Client: The target, a bacterial protein-glutamate methylesterase, has a methionine that several binder side chains crowd around. What else makes up the site?

Target sequence: MSGRPVHRQFDAIVIGASAGGVMALQALLSHLPADLPMPVLVVLHLPRDRTSHLAELMDARCALPVREADDKQPLHAGTVTIAPPDYHLLVETRDSLALSMDAPVLFSRPAIDPLFESAADVFAERLLAILLTGASSDGSAGVAAVRAAGGTAWIQLPDDAASPLMPASALAHAGADAVLTLQAICSRLEAFHP

Starting minibinder: RDEVADRLIEEVARDLRENPDNPDDAYYDIAEGALFADDEQWDELAEVFIDHKAGSFDELLEEIDELIAGAESAGEPEYAEQARRRRARFEAAR

This is the structural model for those sequences.
């Protein structure tokens, strides 16, 4: 019983970012082990009006598959799934996700809060949520929901973030289970082997 | 991936053609390509932008520079260095 690695308590990882998030996400994804035993779901705010090719470009450079979500897609361990433009990415069940056209959050769709809140409802204490650099308070309510459900929230240290508003807002609103530099987050994730 | 590469290049060309004064989506795609694309994709992306003579080189370079700074901040110097080398092609064509 004692001595189990901390990462084996998690069945899913959710990640949110906006301004400065492209490179923060790339750094994070490049440190995930190739045998990661859980799904990773991402909301990244981009200043785009159409489908981004970023997921395909990252897929070519990462050990794990990186894909944009399709509606009603099964949730797969060892896969990184990024929310598409103009839809909220939600966790529907432990084995499925859904896309929603519900109203934007802070003028954003996708938004971080819907992903984090729906994942918290499903995964509860087995959820790891990571909030990175960004320029809005989206994610603050999501972090609160994750922690209230018994899940774990890591927030990027605001002084380490390219844009500190998002991590600072969430830390002030919800607190965190850890406040970490991006490098420290990446170092912890490197140990997430089965 | 060859199909993805062809689609990216075609969408950039379309955005430059249809939005010659403000091809924002093309700027973002090219800037991300400067960091992440393979050499063949990059050569095609850069050629499409230069040949269309649409948009602003200054705005494109600002987007590339923002991502370079982000790569440095994220501890990813190899991506930053690649993008710097690729950026030089636009300086030469300016």
């Amino acid at each position: 019983m004692s001595g189990r690695p901390v990462h084996r308590q998690f069945d899913a990882i959710v990640i949110g970012a906006s301004a400065g998030g492209v490179m923060a996400l790339q750094a994070l994804l490049s440190h995930l082990p190739a045998d990661l035993p859980m799904p990773v779901l991402v909301v990244l705010h981009l200043p785009r009006d159409r489908t981004s090719h970023l997921a395909e470009l990252m897929d070519a450079r990462c050990a794990l598959p990186v894909r944009e979500a399709d509606d009603k897609q099964p949730l797969h361990a060892g896969t990184v799934t990024i929310a598409p433009p103009d839809y909220h990415l939600l966790v529907e069940t432990r084995d499925s996700l859904a896309l929603s056209m519900d109203a934007p959050v802070l003028f954003s769709r996708p938004a971080i809060d819907p992903l984090f809140e729906s994942a918290a409802d499903v995964f509860a204490e087995r959820l790891l949520a990571i909030l990175l650099t960004g320029a809005s308070s989206d994610g603050s309510a999501g972090v609160a929901a994750v922690r209230a459900a018994g899940g774990t929230a890591w927030i990027q240290l605001p002084d380490d973030a390219a844009s500190p508003l998002m991590p600072a807002s969430a830390l002030a609103h919800a607190g965190a289970d850890a406040v970490l530099t991006l490098q420290a987050i990446c170092s912890r994730l490197e140990a997430f082997h089965p | 991936r060859d199909e993805v590469a062809d689609r990216l290049i075609e969408e950039v060309a379309r955005d430059l053609r249809e939005n010659p004064d403000n091809p924002d989506d093309a700027y973002y795609d090219i800037a991300e390509g400067a960091l992440f694309a393979d050499d063949e994709q990059w050569d095609e992306l850069a050629e499409v932008f230069i040949d269309h003579k649409a948009g602003s080189f200054d705005e494109l370079l600002e987007e590339i520079d923002e991502l370079i700074a982000g790569a440095e901040s994220a501890g990813e110097p190899e991506y930053a260095e690649q993008a710097r080398r690729r950026r030089a092609r636009f300086e030469a064509a300016r």

Consultant: That is Met23, in a helical patch with the target's Val22, Gln26, His53, Leu54, Glu56, Leu57 and Arg61. A nearby target loop presents Arg48 and Arg50 to acidic binder residues. All structures and outcomes here are computed, and none comes from an experiment. Each round makes replacements in the template, the best binder so far, and is judged against it.

Client: True or false: Glu32Leu strengthens binding.

Consultant: True, predicted binding improves, and this becomes the template. In binder helix 2, Glu32 forms a salt bridge with target Arg48 and touches target Leu54. Leucine keeps only the Leu54 contact, which probably suits a nonpolar side chain better. Arg48 also trades binder Asp29 for Asp25 as a partner.

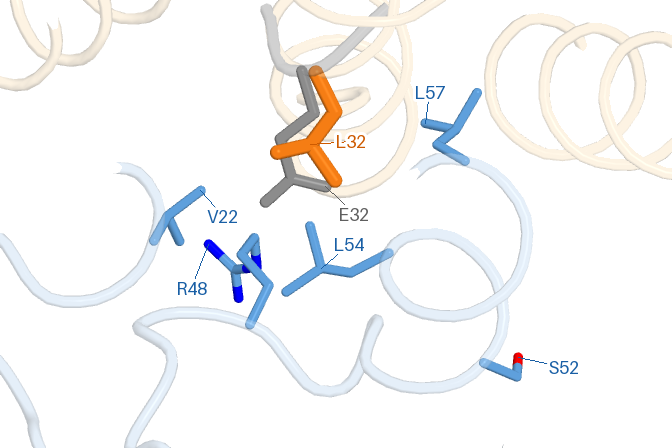
Glu32Leu near target Val22, Arg48 and Leu54, with the old side chain gray, the new one orange and target residues blue. Each close-up shows one of several predicted models, with close polar atoms joined by dashes; the discussion ignores those that don't recur across predictions.

Client: Is this binder improved by Phe36Tyr?

Consultant: It appears not; predicted binding worsens sharply. Phe36, in helix 2, nestles among target Val22, Met23, Gln26, Leu54, Leu57 and Arg61. Tyrosine gains a hydrogen bond to Gln26 but loses Val22, Met23 and Leu54, suggesting that its hydroxyl fits this greasy hollow poorly.

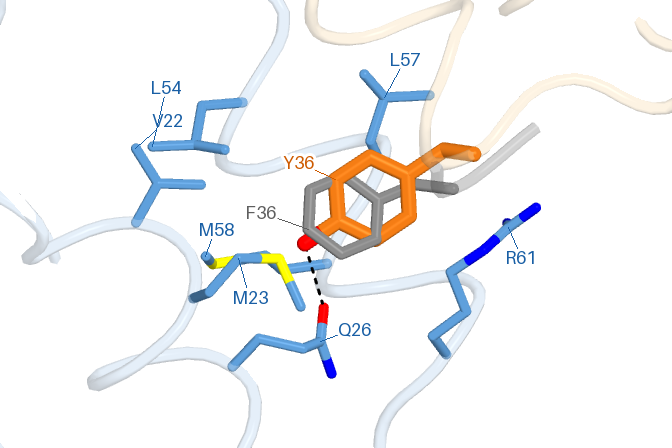
Phe36Tyr among target Val22, Met23, Gln26, Leu54, Leu57 and Arg61.

Client: What happens to binding in the Leu67Met variant?

Consultant: It is predicted to stay put, so the template stands. Leu67, in helix 4, only grazes target Met23, whereas methionine reaches target Val22. Binder Tyr79 loses its hydrogen bond to target Gln26, perhaps offsetting that gain.

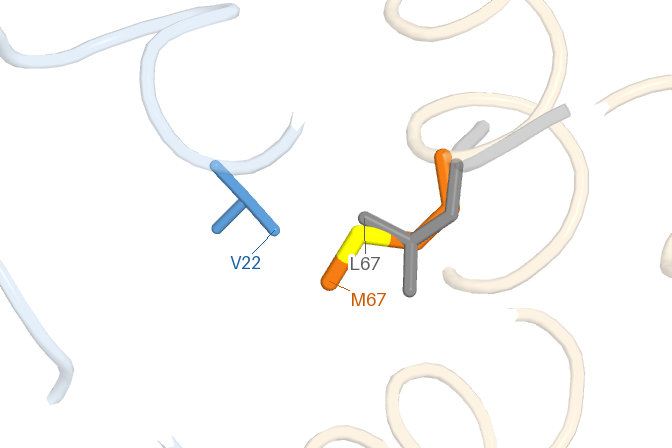
Leu67Met beside target Val22.

Client: What's the likely effect of Leu8Ser + Asp25Tyr + Tyr79Thr?

Consultant: A large predicted loss in binding. In the template, Leu8 touches target His53, Asp25 pairs with target Arg48 and Arg50, and Tyr79 lies against target Met23, Gln26 and Arg61. The variant cannot be placed reliably, and no single replacement can be blamed.

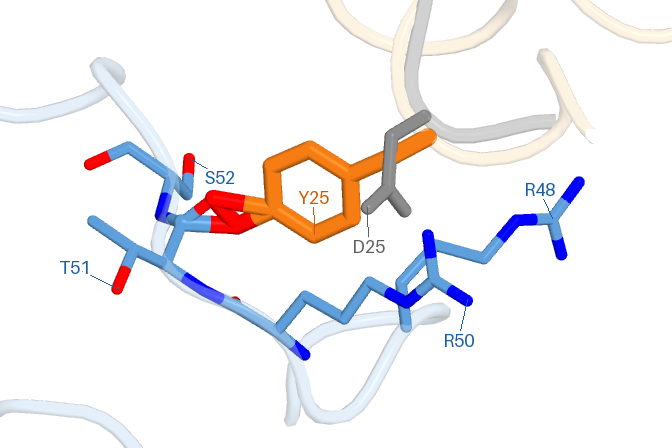
Asp25Tyr with target Arg48 and Arg50.

Client: After Glu11Lys, does the binder hold the target more or less avidly?

Consultant: Less avidly, the predictions say. Glu11, in helix 1, forms a salt bridge with target Arg50 and a hydrogen bond with target His53. Lysine hydrogen-bonds to target Thr51 instead, and binder Asp25 and Asp29 also lose salt bridges. A positive charge seems unwelcome beside the target's arginines.

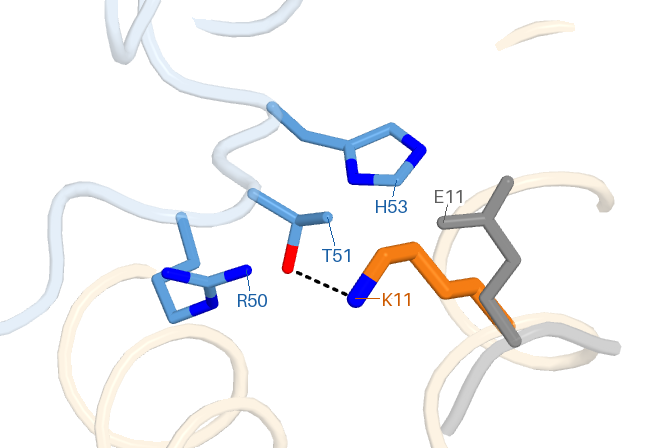
Glu11Lys near target Arg50, Thr51 and His53.

Client: True or false: Leu35Lys + Ala37Ser + Gln41Phe + Tyr79Arg strengthens binding.

Consultant: False; modelled binding gets much weaker. Leu35 and Tyr79 both cover target Met23 in the template. The variant sits differently, with Lys35 paired to target Glu56 and the other new residues making no lasting contact. Putting charges around the methionine may be responsible, though this round cannot isolate that.

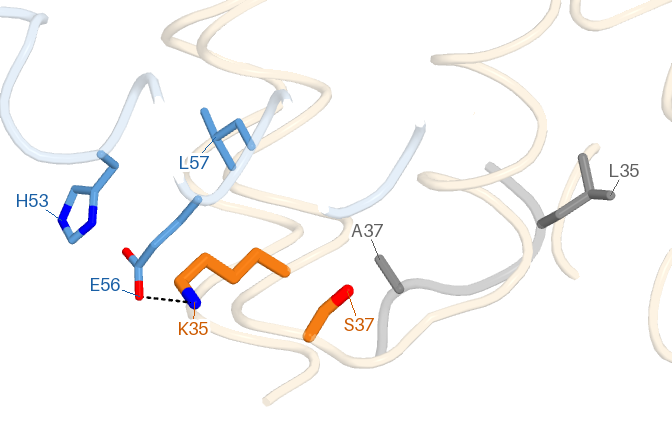
Leu35Lys + Ala37Ser near target His53, Glu56 and Leu57, with the old binder laid onto the new pose.

Client: Is the binder improved by Ala74Tyr?

Consultant: Apparently not; computed binding falls steeply. Ala74, in helix 4, rests against target Met23. Tyrosine keeps that contact, adds target Ala24 and Leu182, and hydrogen-bonds to the backbone of target Ala162. Those gains don't explain the loss; the ring may simply be too bulky here.

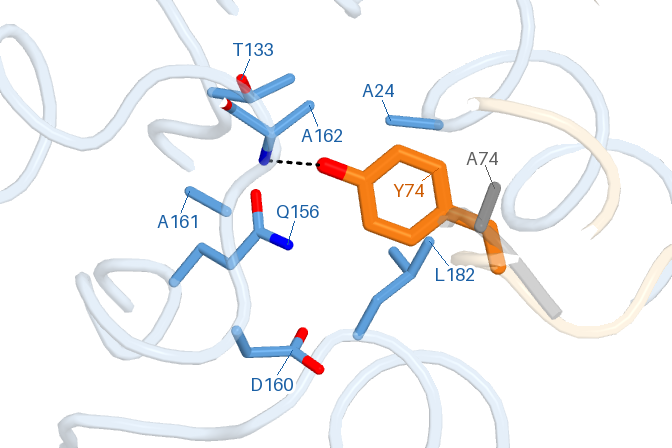
Ala74Tyr near target Ala24, Ala162 and Leu182.

Client: What happens to binding with Val4Thr + Leu8Gln + Glu11Gln + Ala71Lys?

Consultant: It is expected to drop a long way. Val4, Leu8 and Ala71 offer nonpolar surfaces to target Glu56, His53 and Met23, respectively, while Glu11 pairs with target Arg50. The replacements make those surfaces polar and remove the acid, but no dependable pose emerges to show which matters.

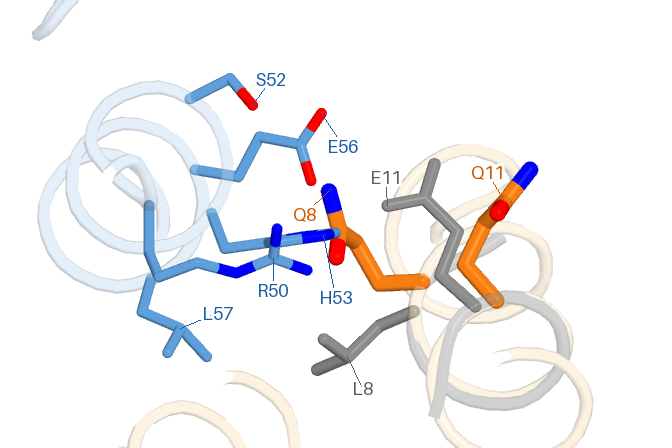
Leu8Gln + Glu11Gln near target Arg50, His53 and Glu56, with the variant laid onto the earlier pose.

Client: What's the likely effect of Glu11Asp + Phe36His + Ala74Val?

Consultant: A heavy loss in predicted binding. The shorter Asp11 scarcely reaches target Arg50 and His53. His36 keeps target Leu57 and Arg61 but lets go of the rest of the hollow, while Val74 adds target Ala24 and Leu182. Any of these could contribute.

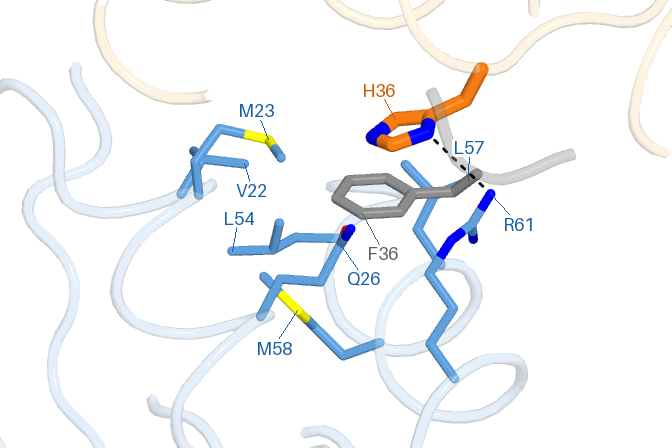
Phe36His among target Val22, Met23, Leu54, Leu57 and Arg61.

Client: After Leu35Ser, is the target bound more or less avidly?

Consultant: Far less avidly, by prediction. Leu35, in helix 2, leans on target Met23, which serine hardly reaches. A small polar group probably leaves the methionine poorly covered.

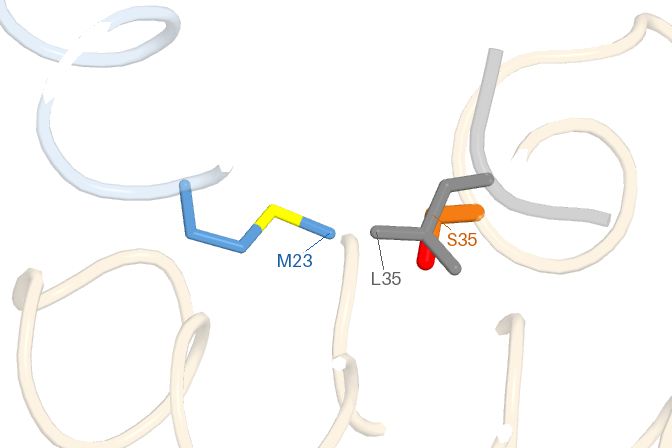
Leu35Ser beside target Met23.

Client: True or false: Leu35Val strengthens binding.

Consultant: False; predicted binding is essentially unchanged, and the template keeps leucine. Valine preserves the contact with target Met23. Set beside serine, it suggests that nonpolar cover matters more here than exact shape.

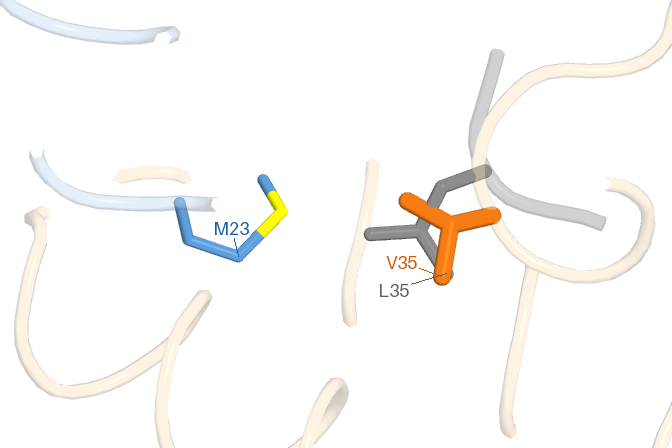
Leu35Val beside target Met23.

Client: Is the binder improved by Leu8Arg + Asp25Glu + Tyr79Arg?

Consultant: It appears not; modelled binding is far worse. The binder shifts, though Arg8 still touches target His53. Glu25 lacks the aspartate's salt bridges to target Arg48 and Arg50. In helix 5, Arg79 keeps target Met23 but brings a like charge close to target Arg61. Both lost pairing and repulsion are plausible causes.

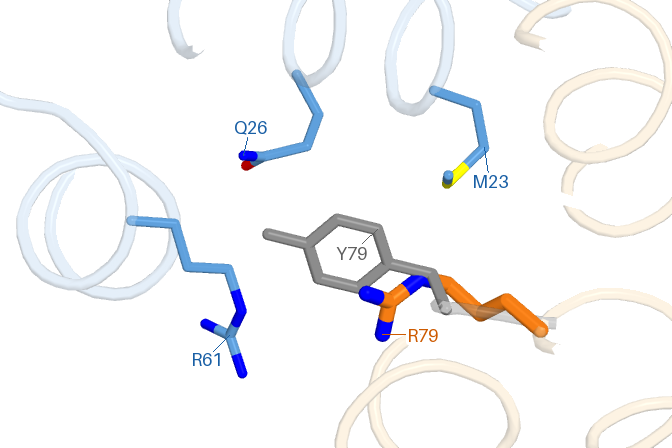
Tyr79Arg near target Met23, Gln26 and Arg61.

Client: What happens to binding in the Arg7Thr variant?

Consultant: It is computed to stay about level, so Arg7 remains. Threonine gives up helix 1's salt bridge to target Glu56 and only brushes target His53. That bridge therefore looks dispensable.

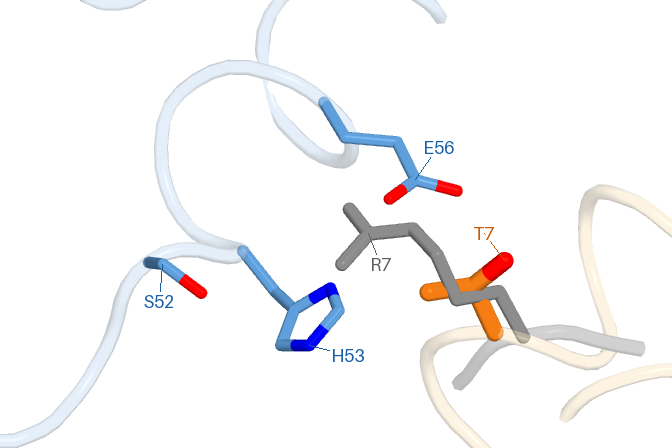
Arg7Thr near target His53 and Glu56.

Client: What's the likely effect of Ala5Phe + Asn22Asp + Tyr28Phe?

Consultant: A predicted gain in binding, and all three join the template. Phe5 reaches target Leu57, where alanine has no lasting contact. In helix 2, Tyr28 lies on target Pro47, Arg48 and Arg50, while Phe28 lies on target Val22, Leu46 and Arg48. Binder loop position 22 makes no stable contact either way. Added nonpolar packing may explain the gain, even though Phe36 loses target Val22 and Leu57, but the credit cannot be divided.

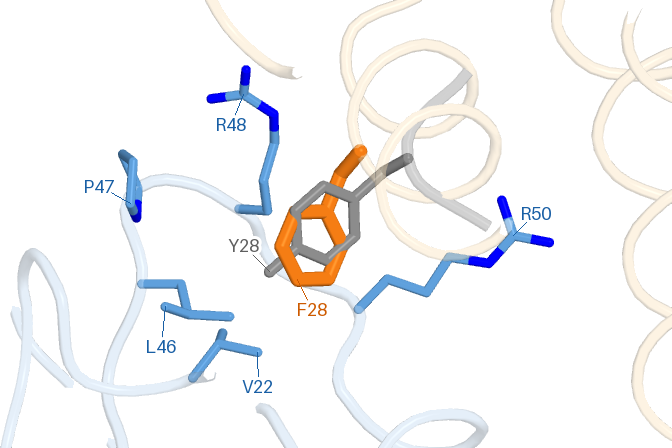
Tyr28Phe near target Val22, Leu46, Pro47, Arg48 and Arg50.

Client: After Leu8Met + Glu11Ser + Glu63Arg + Glu76Leu, does it bind more or less avidly?

Consultant: More avidly, in the predictions, and all four are kept. Leu8 has no stable contact in this template, whereas Met8 reaches target His53 and Leu57. Ser11 gives up the salt bridge to target Arg50 but still hydrogen-bonds to His53. In a binder loop, Leu76 touches target Ala27 where glutamate touches Met23. Position 63 goes from no lasting contact to skimming target Pro47. Better packing is a reasonable inference, for the group as a whole.

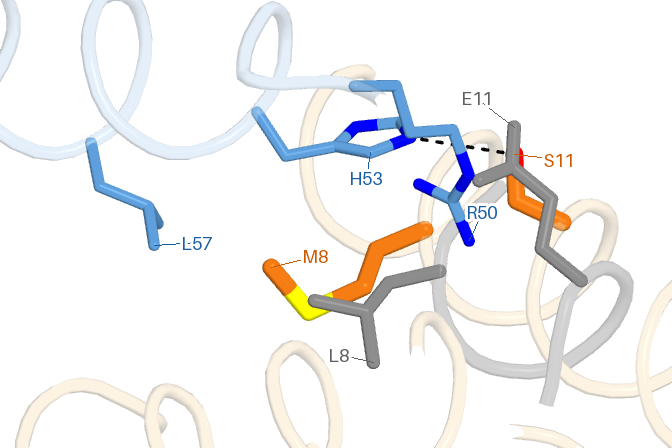
Glu11Ser + Leu8Met near target Arg50, His53 and Leu57.

Client: Which design is best overall?

Consultant: That one, with predicted binding far better than at the start and a confidently modelled interface. It carries Ala5Phe + Leu8Met + Glu11Ser + Asn22Asp + Tyr28Phe + Glu32Leu + Glu63Arg + Glu76Leu.

Final sequence: RDEVFDRMIESVARDLRENPDDPDDAYFDIALGALFADDEQWDELAEVFIDHKAGSFDELLERIDELIAGAESAGLPEYAEQARRRRARFEAAR

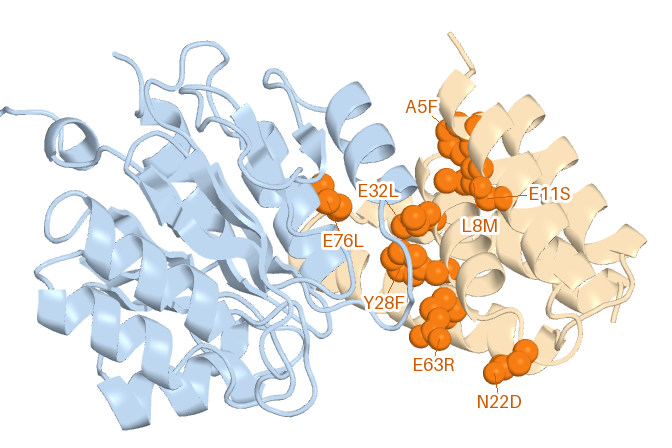
The whole final complex, with the target pale blue, the binder pale orange and side chains that differ from the start as orange spheres.

Client: So what does this target want from a binder?

Consultant: The predictions favor a nonpolar face on binder helix 2: leucine at 32 against target Leu54, leucine or valine at 35 over target Met23, and phenylalanine at 36. Binder Ala71, Ala74 and Tyr79 complete the methionine's surroundings. Phe5, Met8, Phe28 and Leu76 extend the binder's packing, though their support comes only from combined replacements.

They also favor acids facing target Arg48 and Arg50, supplied in the best design by Asp15, Asp25 and Asp29. Binder position 11 can reach target His53 with glutamate or serine, while 7 and 67 tolerate threonine and methionine, respectively.

In the binder, the predictions argue against tyrosine at 36 or 74, serine at 35 and lysine at 11. Less certainly, they discourage replacing Asp25 or placing positive charges around target Met23 and Arg61. Extra contacts alone do not ensure better predicted binding.